# Design review of a nanobody against an MPN domain-containing protein

A histidine set among small alanines on a helix marks this site on the target, an MPN domain-containing protein from unclassified Acidobacteriota. All structures and outcomes here come from computer prediction, and none has been tested experimentally.

Target sequence: MASPAERHDAARLRTAPFVLPSALRQAMVAHARAAAPIECCGLLVGVGRRVMSLVPMRNVVESPTRFRIDDRAHIALQRALRATPALSIVGVYHSHPTGPSRPSPTDIAEAHYRGWLHVIVSLAGRPRVRGFVIEDGRAWPARLCTSDRAAGDG

Starting nanobody: EVQLVESGGGLVQAGGSLRLSCAASGRTSSIYSMGWFRQAPGKERTFVARITFSGGRTYYADSVKGRFTISRDNAKNTVYLQMNSLKPEDTAIYYCAARALTELGAEQYYWGQGTQVTVSS

Co-folded model of the target and the binder:
């Protein structure tokens, strides 16, 4: 039923870039190093596809290969953001202390929020920061830009 | 805020032992884990050992398992690193680290200034 133009628009929206400033990427790597050998995790706060800040969170399962953010901490952040209605939770990050910078099958199976940016920080070798959108049991690489000018209008 | 002060570093011959201490002060009730990292000259800071306060779970880097023991003084906000069978490759600045939660449940992490450990052959 979708026209060719509508299919192109949907694909363009799925592949539209996210803005993740270099300072935030560096902060993610620092958090990952401080948490090693346990996976670190946290939430991304921003506007639409622009990440403006990180909220590091405790990984309550304390595992080198899995993460879980405490539901109460997640809810508390949502409540705190009501005071600044333009801001919302726009994604999540976690680290792979020894694994690659791509989602595991478990990461894909446990992704429940459509449209979120998922950032994976790998400490295997030189640190790598990669973004993904995870929907319908699949992971799609996300293009990450360092500034709004580089992201363009979408 | 949390402040961390390390002590117990020094010079020791290979095969010897040292015990490092890290005392936490300030808003210490929010701390849920403490540990040790080390940094050799020209290298990145690397994990050594960690203890989680609830349940007392400990974690070690492979290079120190069986030689180093992390422990906590239940009456104080102090953790210790007992380092036995020291090798020249253990030479580094040892940093204490603490992980704490804000009132919103966000994570913060803190570092000490470091204490030098030198193992002579």
């Amino acid at each position: 039923m979708a026209s060719p133009a509508e299919r192109h628009d949907a694909a363009r929206l799925r592949t539209a870039p996210f803005v993740l400033p270099s300072a935030l990427r560096q902060a993610m790597v620092a958090h990952a190093r401080a948490a090693a050998p346990i996976e670190c995790c946290g939430l991304l706060v921003g506007v639409g596809r622009r990440v403006m800040s990180l909220v590091p969170m405790r990984n309550v399962v304390e595992s080198p290969t899995r993460f879980r953010i405490d539901d109460r901490a997640h809810i508390a952040l949502q409540r705190a953001l009501r005071a600044t209605p333009a801001l919302s939770i726009v994604g999540v990050y976690h680290s792979h202390p020894t694994g690659p910078s791509r989602p595991s099958p478990t990461d894909i199976a446990e992704a429940h929020y459509r449209g979120w940016l998922h950032v994976i920080v790998s400490l295997a070798g030189r640190p790598r920061v990669r973004g993904f959108v995870i929907e319908d049991g699949r992971a799609w690489p996300a293009r990450l830009c360092t500034s709004d000018r580089a992201a363009g209008d979408g | 805020e949390v402040q961390l002060v390390e002590s117990g570093g020094g010079l020791v011959q290979a095969g010897g032992s040292l015990r490092l201490s890290c005392a936490a002060s300030g808003r210490t009730s929010s701390i849920y884990s403490m540990g040790w990292f080390r940094q050799a000259p020209g290298k990145e800071r690397t994990f050594v050992a960690r203890i989680t306060f609830s349940g007392g779970r400990t974690y070690y880097a492979d290079s120190v398992k069986g030689r180093f023991t992390i422990s906590r003084d239940n009456a104080k906000n102090t953790v210790y690193l007992q380092m036995n069978s020291l090798k020249p490759e253990d030479t580094a600045i040892y940093y204490c680290a603490a992980r704490a939660l804000t009132e919103l449940g966000a994570e913060q992490y803190y570092w000490g200034q470091g204490t030098q450990v030198t193992v002579s052959s």

Numbering runs sequentially along each chain. The histidine is target His31, which hydrogen-bonds to Glu107 in the binder's CDR3. Binder framework residues lie against target Arg33 to Pro37, CDR2 reaches Ile38 and Glu62, and CDR1 touches Arg58. Each mutant is compared with the template, the best design so far, and all replacements are in the binder.

Mutant 1. A106F is predicted to boost binding. In CDR3, Ala106 only grazes target Val55, Pro56 and Met57, whereas phenylalanine rests against Val55 and Met57 and reaches Ala73 and Leu77 on a helix. The ring probably covers a hydrophobic patch that a methyl group leaves exposed. This mutant becomes the template.

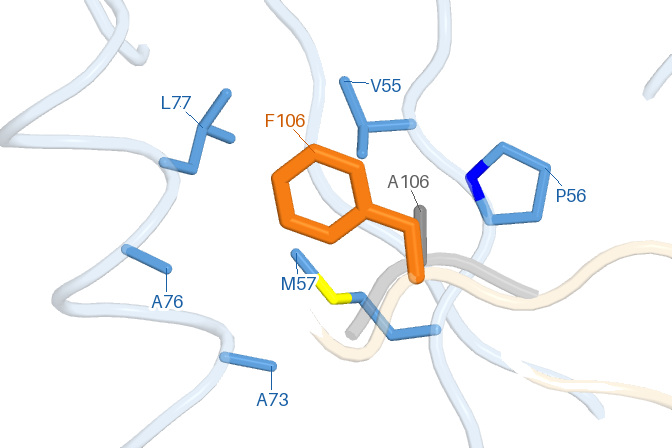
A106F beside target Val55, Met57, Ala73 and Leu77, with the old side chain gray, the new one orange and target residues blue. Each close-up shows one of several predicted models, with close polar atoms joined by dashes; only those that persist from model to model count as bonds in the text.

Mutant 2. With F106Y, predicted binding is sharply diminished. Tyrosine keeps target Val55, Met57 and Leu77 but loses Ala73. Elsewhere, binder Thr52 lets go of target Glu62, while binder Glu44 gains packing on target Arg33. The hydroxyl finds no hydrogen-bond partner on the target, though that alone does not explain so large a drop. Phe106 stays.

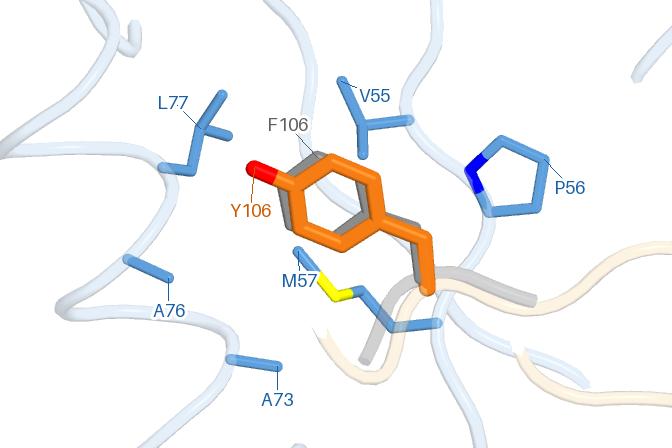
F106Y with target Val55, Met57, Ala73 and Leu77.

Mutant 3. Y59F+E107D is predicted to boost binding. In CDR2, Phe59 gives up the tyrosine's hydrogen bond to the target Glu62 backbone, but packs against Pro37 as well as Ile38. Binder Arg57 now bonds to that backbone, and binder Thr52 loses its hydrogen bond to Glu62. The shorter Asp107 keeps the hydrogen bond to target His31, the backbone pairing with Pro56 and the packing on Pro56 and Met57, and adds contact with Arg58. Neither replacement can be credited separately, and both enter the template.

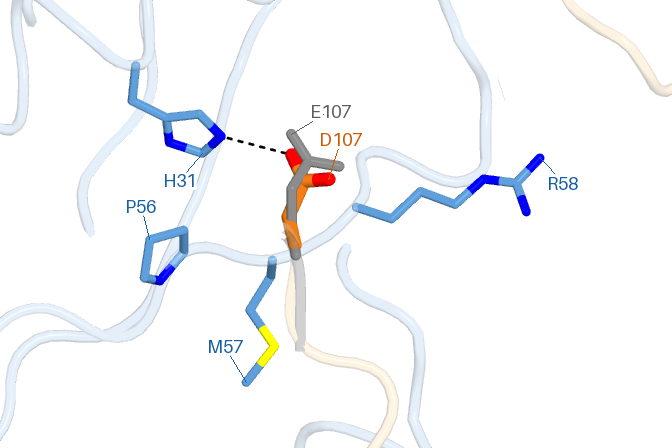
E107D with target His31, Pro56, Met57 and Arg58.

Mutant 4. R50T+Y109D greatly diminishes predicted binding, and no reliable pose emerges. In the template, Arg50 of CDR2 hydrogen-bonds to the backbone of target Ala34 and Ala36, while Tyr109 of CDR3 covers Ala30, His31 and Ala34. Threonine is probably too short for those bonds, and aspartate offers a charge where a ring lay. Either could be responsible, and neither is kept.

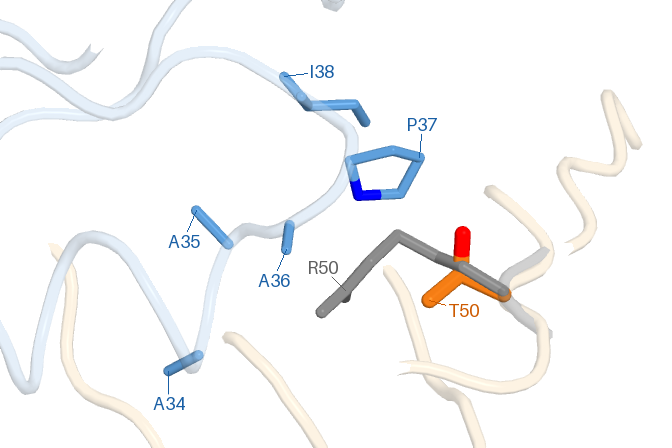
R50T laid onto the template's pose, near target Ala34, Ala35 and Ala36.

Mutant 5. F59H is predicted to diminish binding severely. Phenylalanine lies on target Pro37 and Ile38, but histidine holds no consistent contact, suggesting that a smaller, polar ring suits this nonpolar surface poorly. Binder Phe37 also parts from target Arg33, and binder Phe106 from target Ala73. The template keeps Phe59.

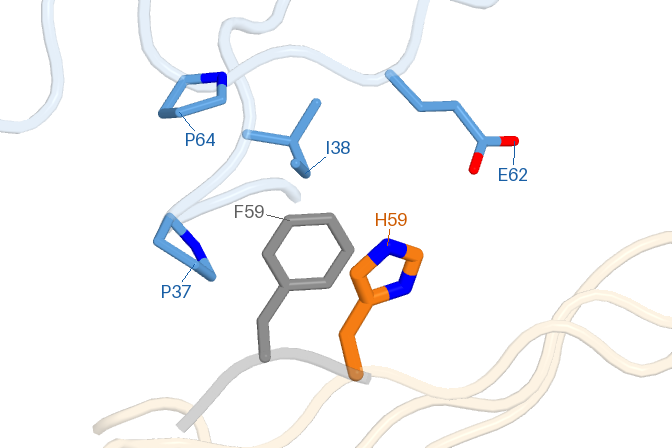
F59H near target Pro37, Ile38, Glu62 and Pro64.

Mutant 6. For Y32D, the prediction is greatly diminished binding. Tyr32 in CDR1 packs against target Arg58, and aspartate forms a salt bridge there instead. Binder Arg99 leaves target Ala35 and pairs with Glu62, coming close to the like charge of Arg58, and binder Leu104 loses target Ala76. Exposed salt bridges often yield little because water competes for both charges, so these may not repay the lost packing. Tyr32 stays.

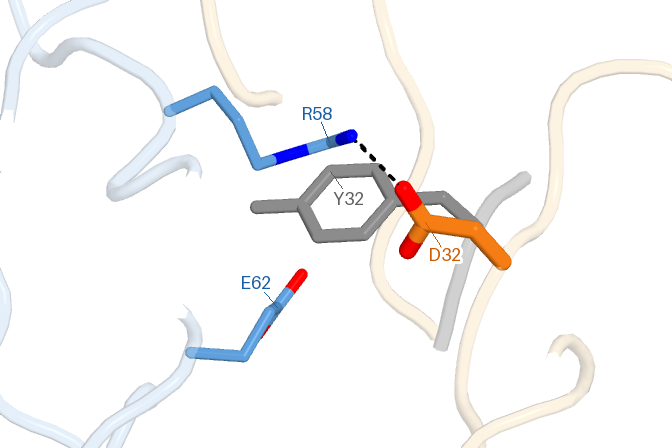
Y32D with target Arg58 and Glu62.

Mutant 7. F59L+D107W is predicted to diminish binding heavily, leaving no dependable pose. Leucine removes the ring from target Pro37 and Ile38. Tryptophan puts a bulky group where aspartate bonds to target His31 and fits beside Pro56, Met57 and Arg58. Crowding is plausible, but the two effects cannot be separated. Both replacements are dropped.

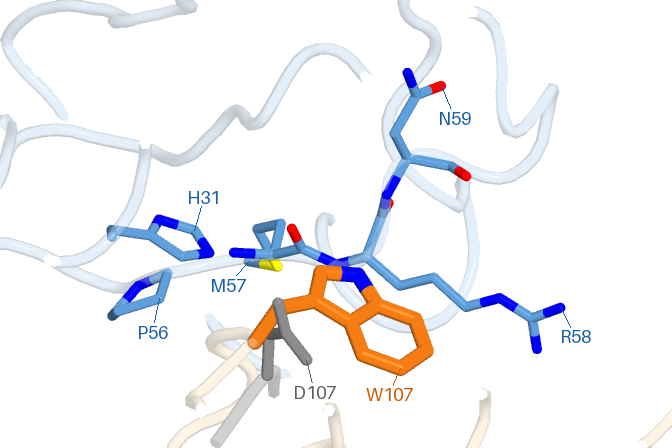
D107W laid onto the template's pose, near target His31, Pro56, Met57 and Arg58.

Mutant 8. Predicted binding is also much diminished by Y32E. The tyrosine's contact with target Arg58 is given up, and the complex cannot be placed with confidence. Since acids of both lengths fare badly, the arginine seems better served by a ring lying against it than by an opposite charge. The template is unchanged.

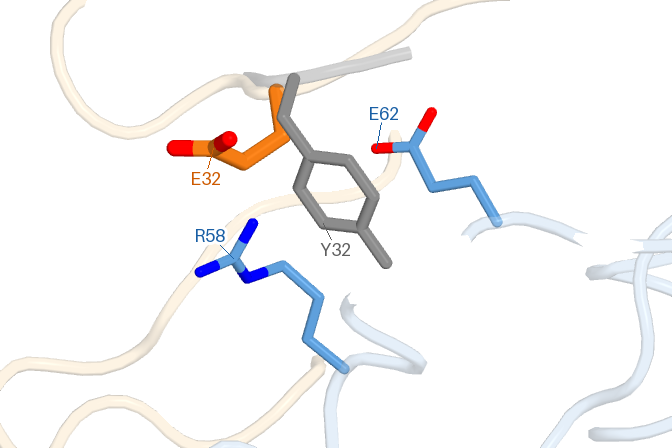
Y32E with target Arg58 and Glu62.

Mutant 9. R57H+D107G is predicted to diminish binding steeply, again without a trustworthy pose. Histidine may not span the distance over which binder Arg57 bonds to the target Glu62 backbone. Glycine has no side chain to offer target His31, and may loosen the backbone that pairs with Pro56. Their shares of the loss are unknown, and neither is retained.

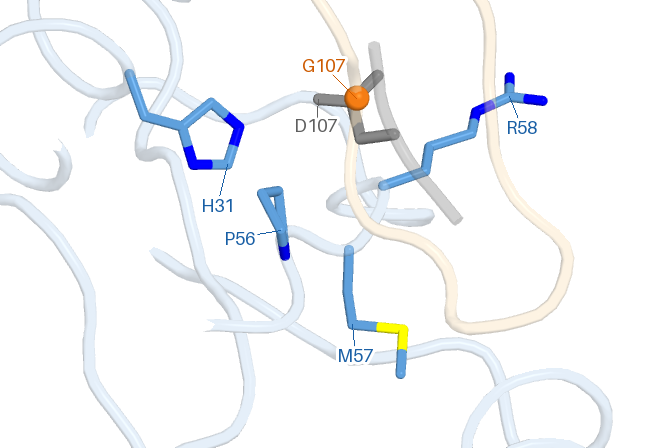
D107G laid onto the template's pose, near target His31, Pro56, Met57 and Arg58.

Mutant 10. G105I brings a large fall in predicted binding. Gly105 in CDR3 just brushes target Ala73, while isoleucine packs against Ala76. However, binder Leu104 loses Ala76, and binder Phe106 loses target Met57 and Ala73. The branched side chain seems to unseat its neighbors, perhaps because the loop needs glycine's small size or flexibility. Gly105 remains.

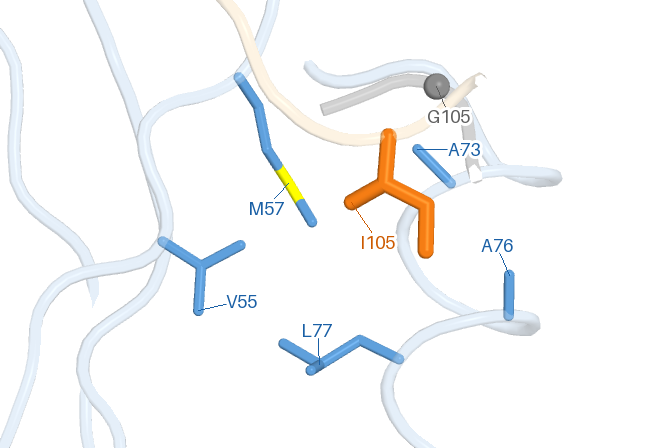
G105I near target Met57, Ala73 and Ala76.

Mutant 11. R99L is predicted to boost binding. In the template, this CDR3 arginine hydrogen-bonds to target His31 and touches Ala35, and leucine keeps only the latter contact. Binder Arg50 gains packing on target Pro37 and Ile38, although binder Leu104 loses target Ala76. An uncharged side chain is probably easier to bury against alanine, which may outweigh the lost bond. Leu99 joins the template.

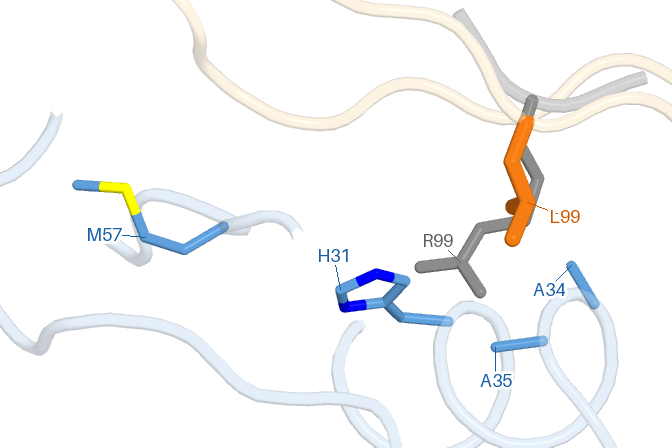
R99L with target His31, Ala34, Ala35 and Met57.

Mutant 12. Under R50P+Y109A, binding is predicted to diminish drastically, and the nanobody adopts another pose. Proline cannot donate Arg50's hydrogen bonds to target Ala34 and Ala36, and makes no lasting contact. Position 109 leaves target Ala30, His31 and Ala34, with the alanine landing on target Pro105 and Ile108. As in mutant 4, both positions change together, so their individual importance is unresolved. The template stands.

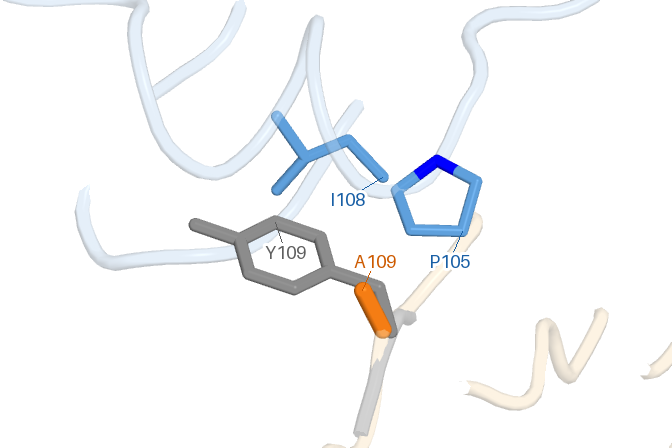
Y109A near target Pro105 and Ile108, with the old binder laid onto the new pose.

Mutant 13. F59T is predicted to diminish binding by a wide margin. Phe59 now covers target Pro37, Ile38 and Pro64, whereas threonine makes no stable contact and the pose changes. Together with the histidine result, this suggests a need for a broad hydrophobic face here. Phe59 is retained.

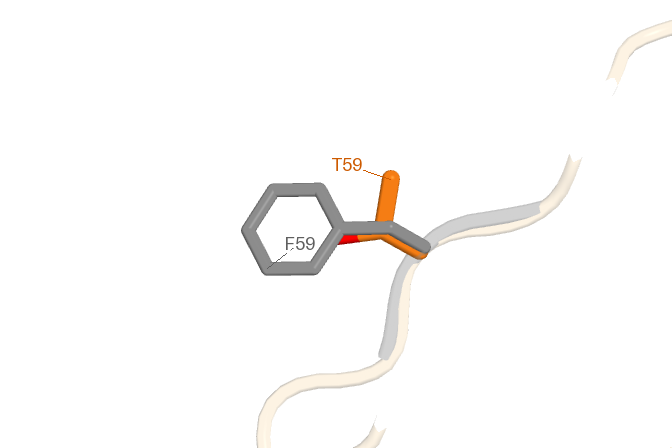
F59T, with the old binder laid onto the new pose and no target residue close enough to draw.

Mutant 14. F106Y, made on the current template, leaves predicted binding essentially unchanged. Tyrosine holds target Val55 and Met57 but loses Ala73 and Leu77. The same replacement was costly in mutant 2, so its effect appears to depend on the surrounding design, and the contacts do not show why. Phe106 stays.

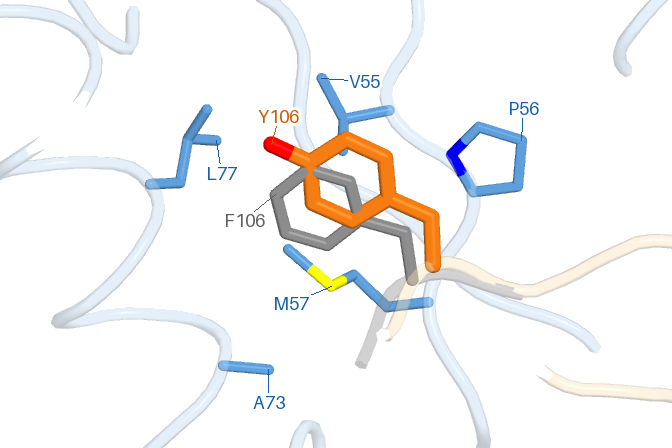
F106Y with target Val55, Met57, Ala73 and Leu77.

Mutant 15. L99M makes no appreciable difference to predicted binding. Methionine keeps the leucine's contact with target Ala35 and also reaches Ala34. Nonpolar character may matter more here than exact shape. The template keeps Leu99.

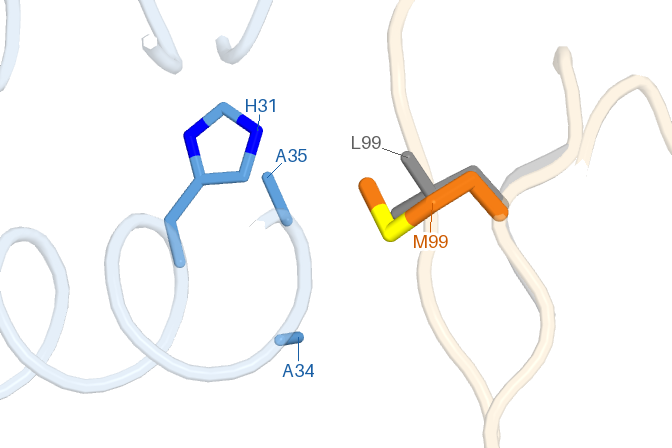
L99M with target His31, Ala34 and Ala35.

The best design overall is mutant 11, which carries Y59F+R99L+A106F+E107D. Its interface is modelled with confidence, and it is predicted to bind far better than the starting nanobody.

Final nanobody: EVQLVESGGGLVQAGGSLRLSCAASGRTSSIYSMGWFRQAPGKERTFVARITFSGGRTFYADSVKGRFTISRDNAKNTVYLQMNSLKPEDTAIYYCAALALTELGFDQYYWGQGTQVTVSS

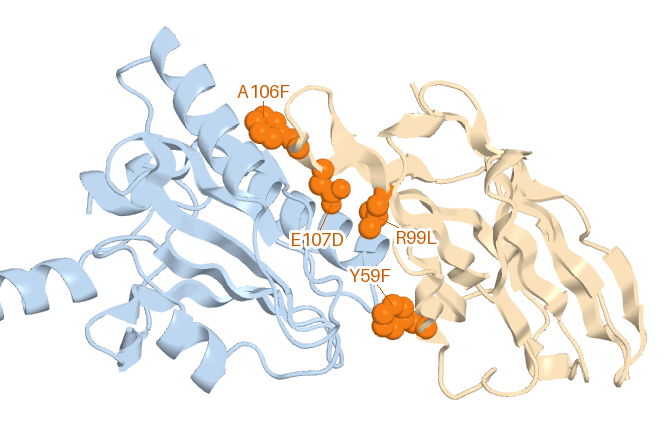
The final complex, with the target pale blue, the binder pale orange and side chains that differ from the start shown as orange spheres.

The predictions favor a binder that covers this target's nonpolar patches: phenylalanine at 106 over target Val55, Met57, Ala73 and Leu77, phenylalanine at 59 over Pro37, Ile38 and Pro64, and leucine or methionine at 99 against Ala35. They also favor Tyr32 against target Arg58 and glycine at 105. Binder Arg50 bonding to the helix-end backbone, Asp107 bonding to target His31, and Tyr109 lying on the helix all appear worth keeping, though they were only changed in pairs of replacements. Framework Phe37, Glu44, Phe47 and Trp111 complete the interface, but were never varied. The predictions argue against acids at 32, smaller polar residues at 59 and isoleucine at 105, while tyrosine at 106 is neutral at best.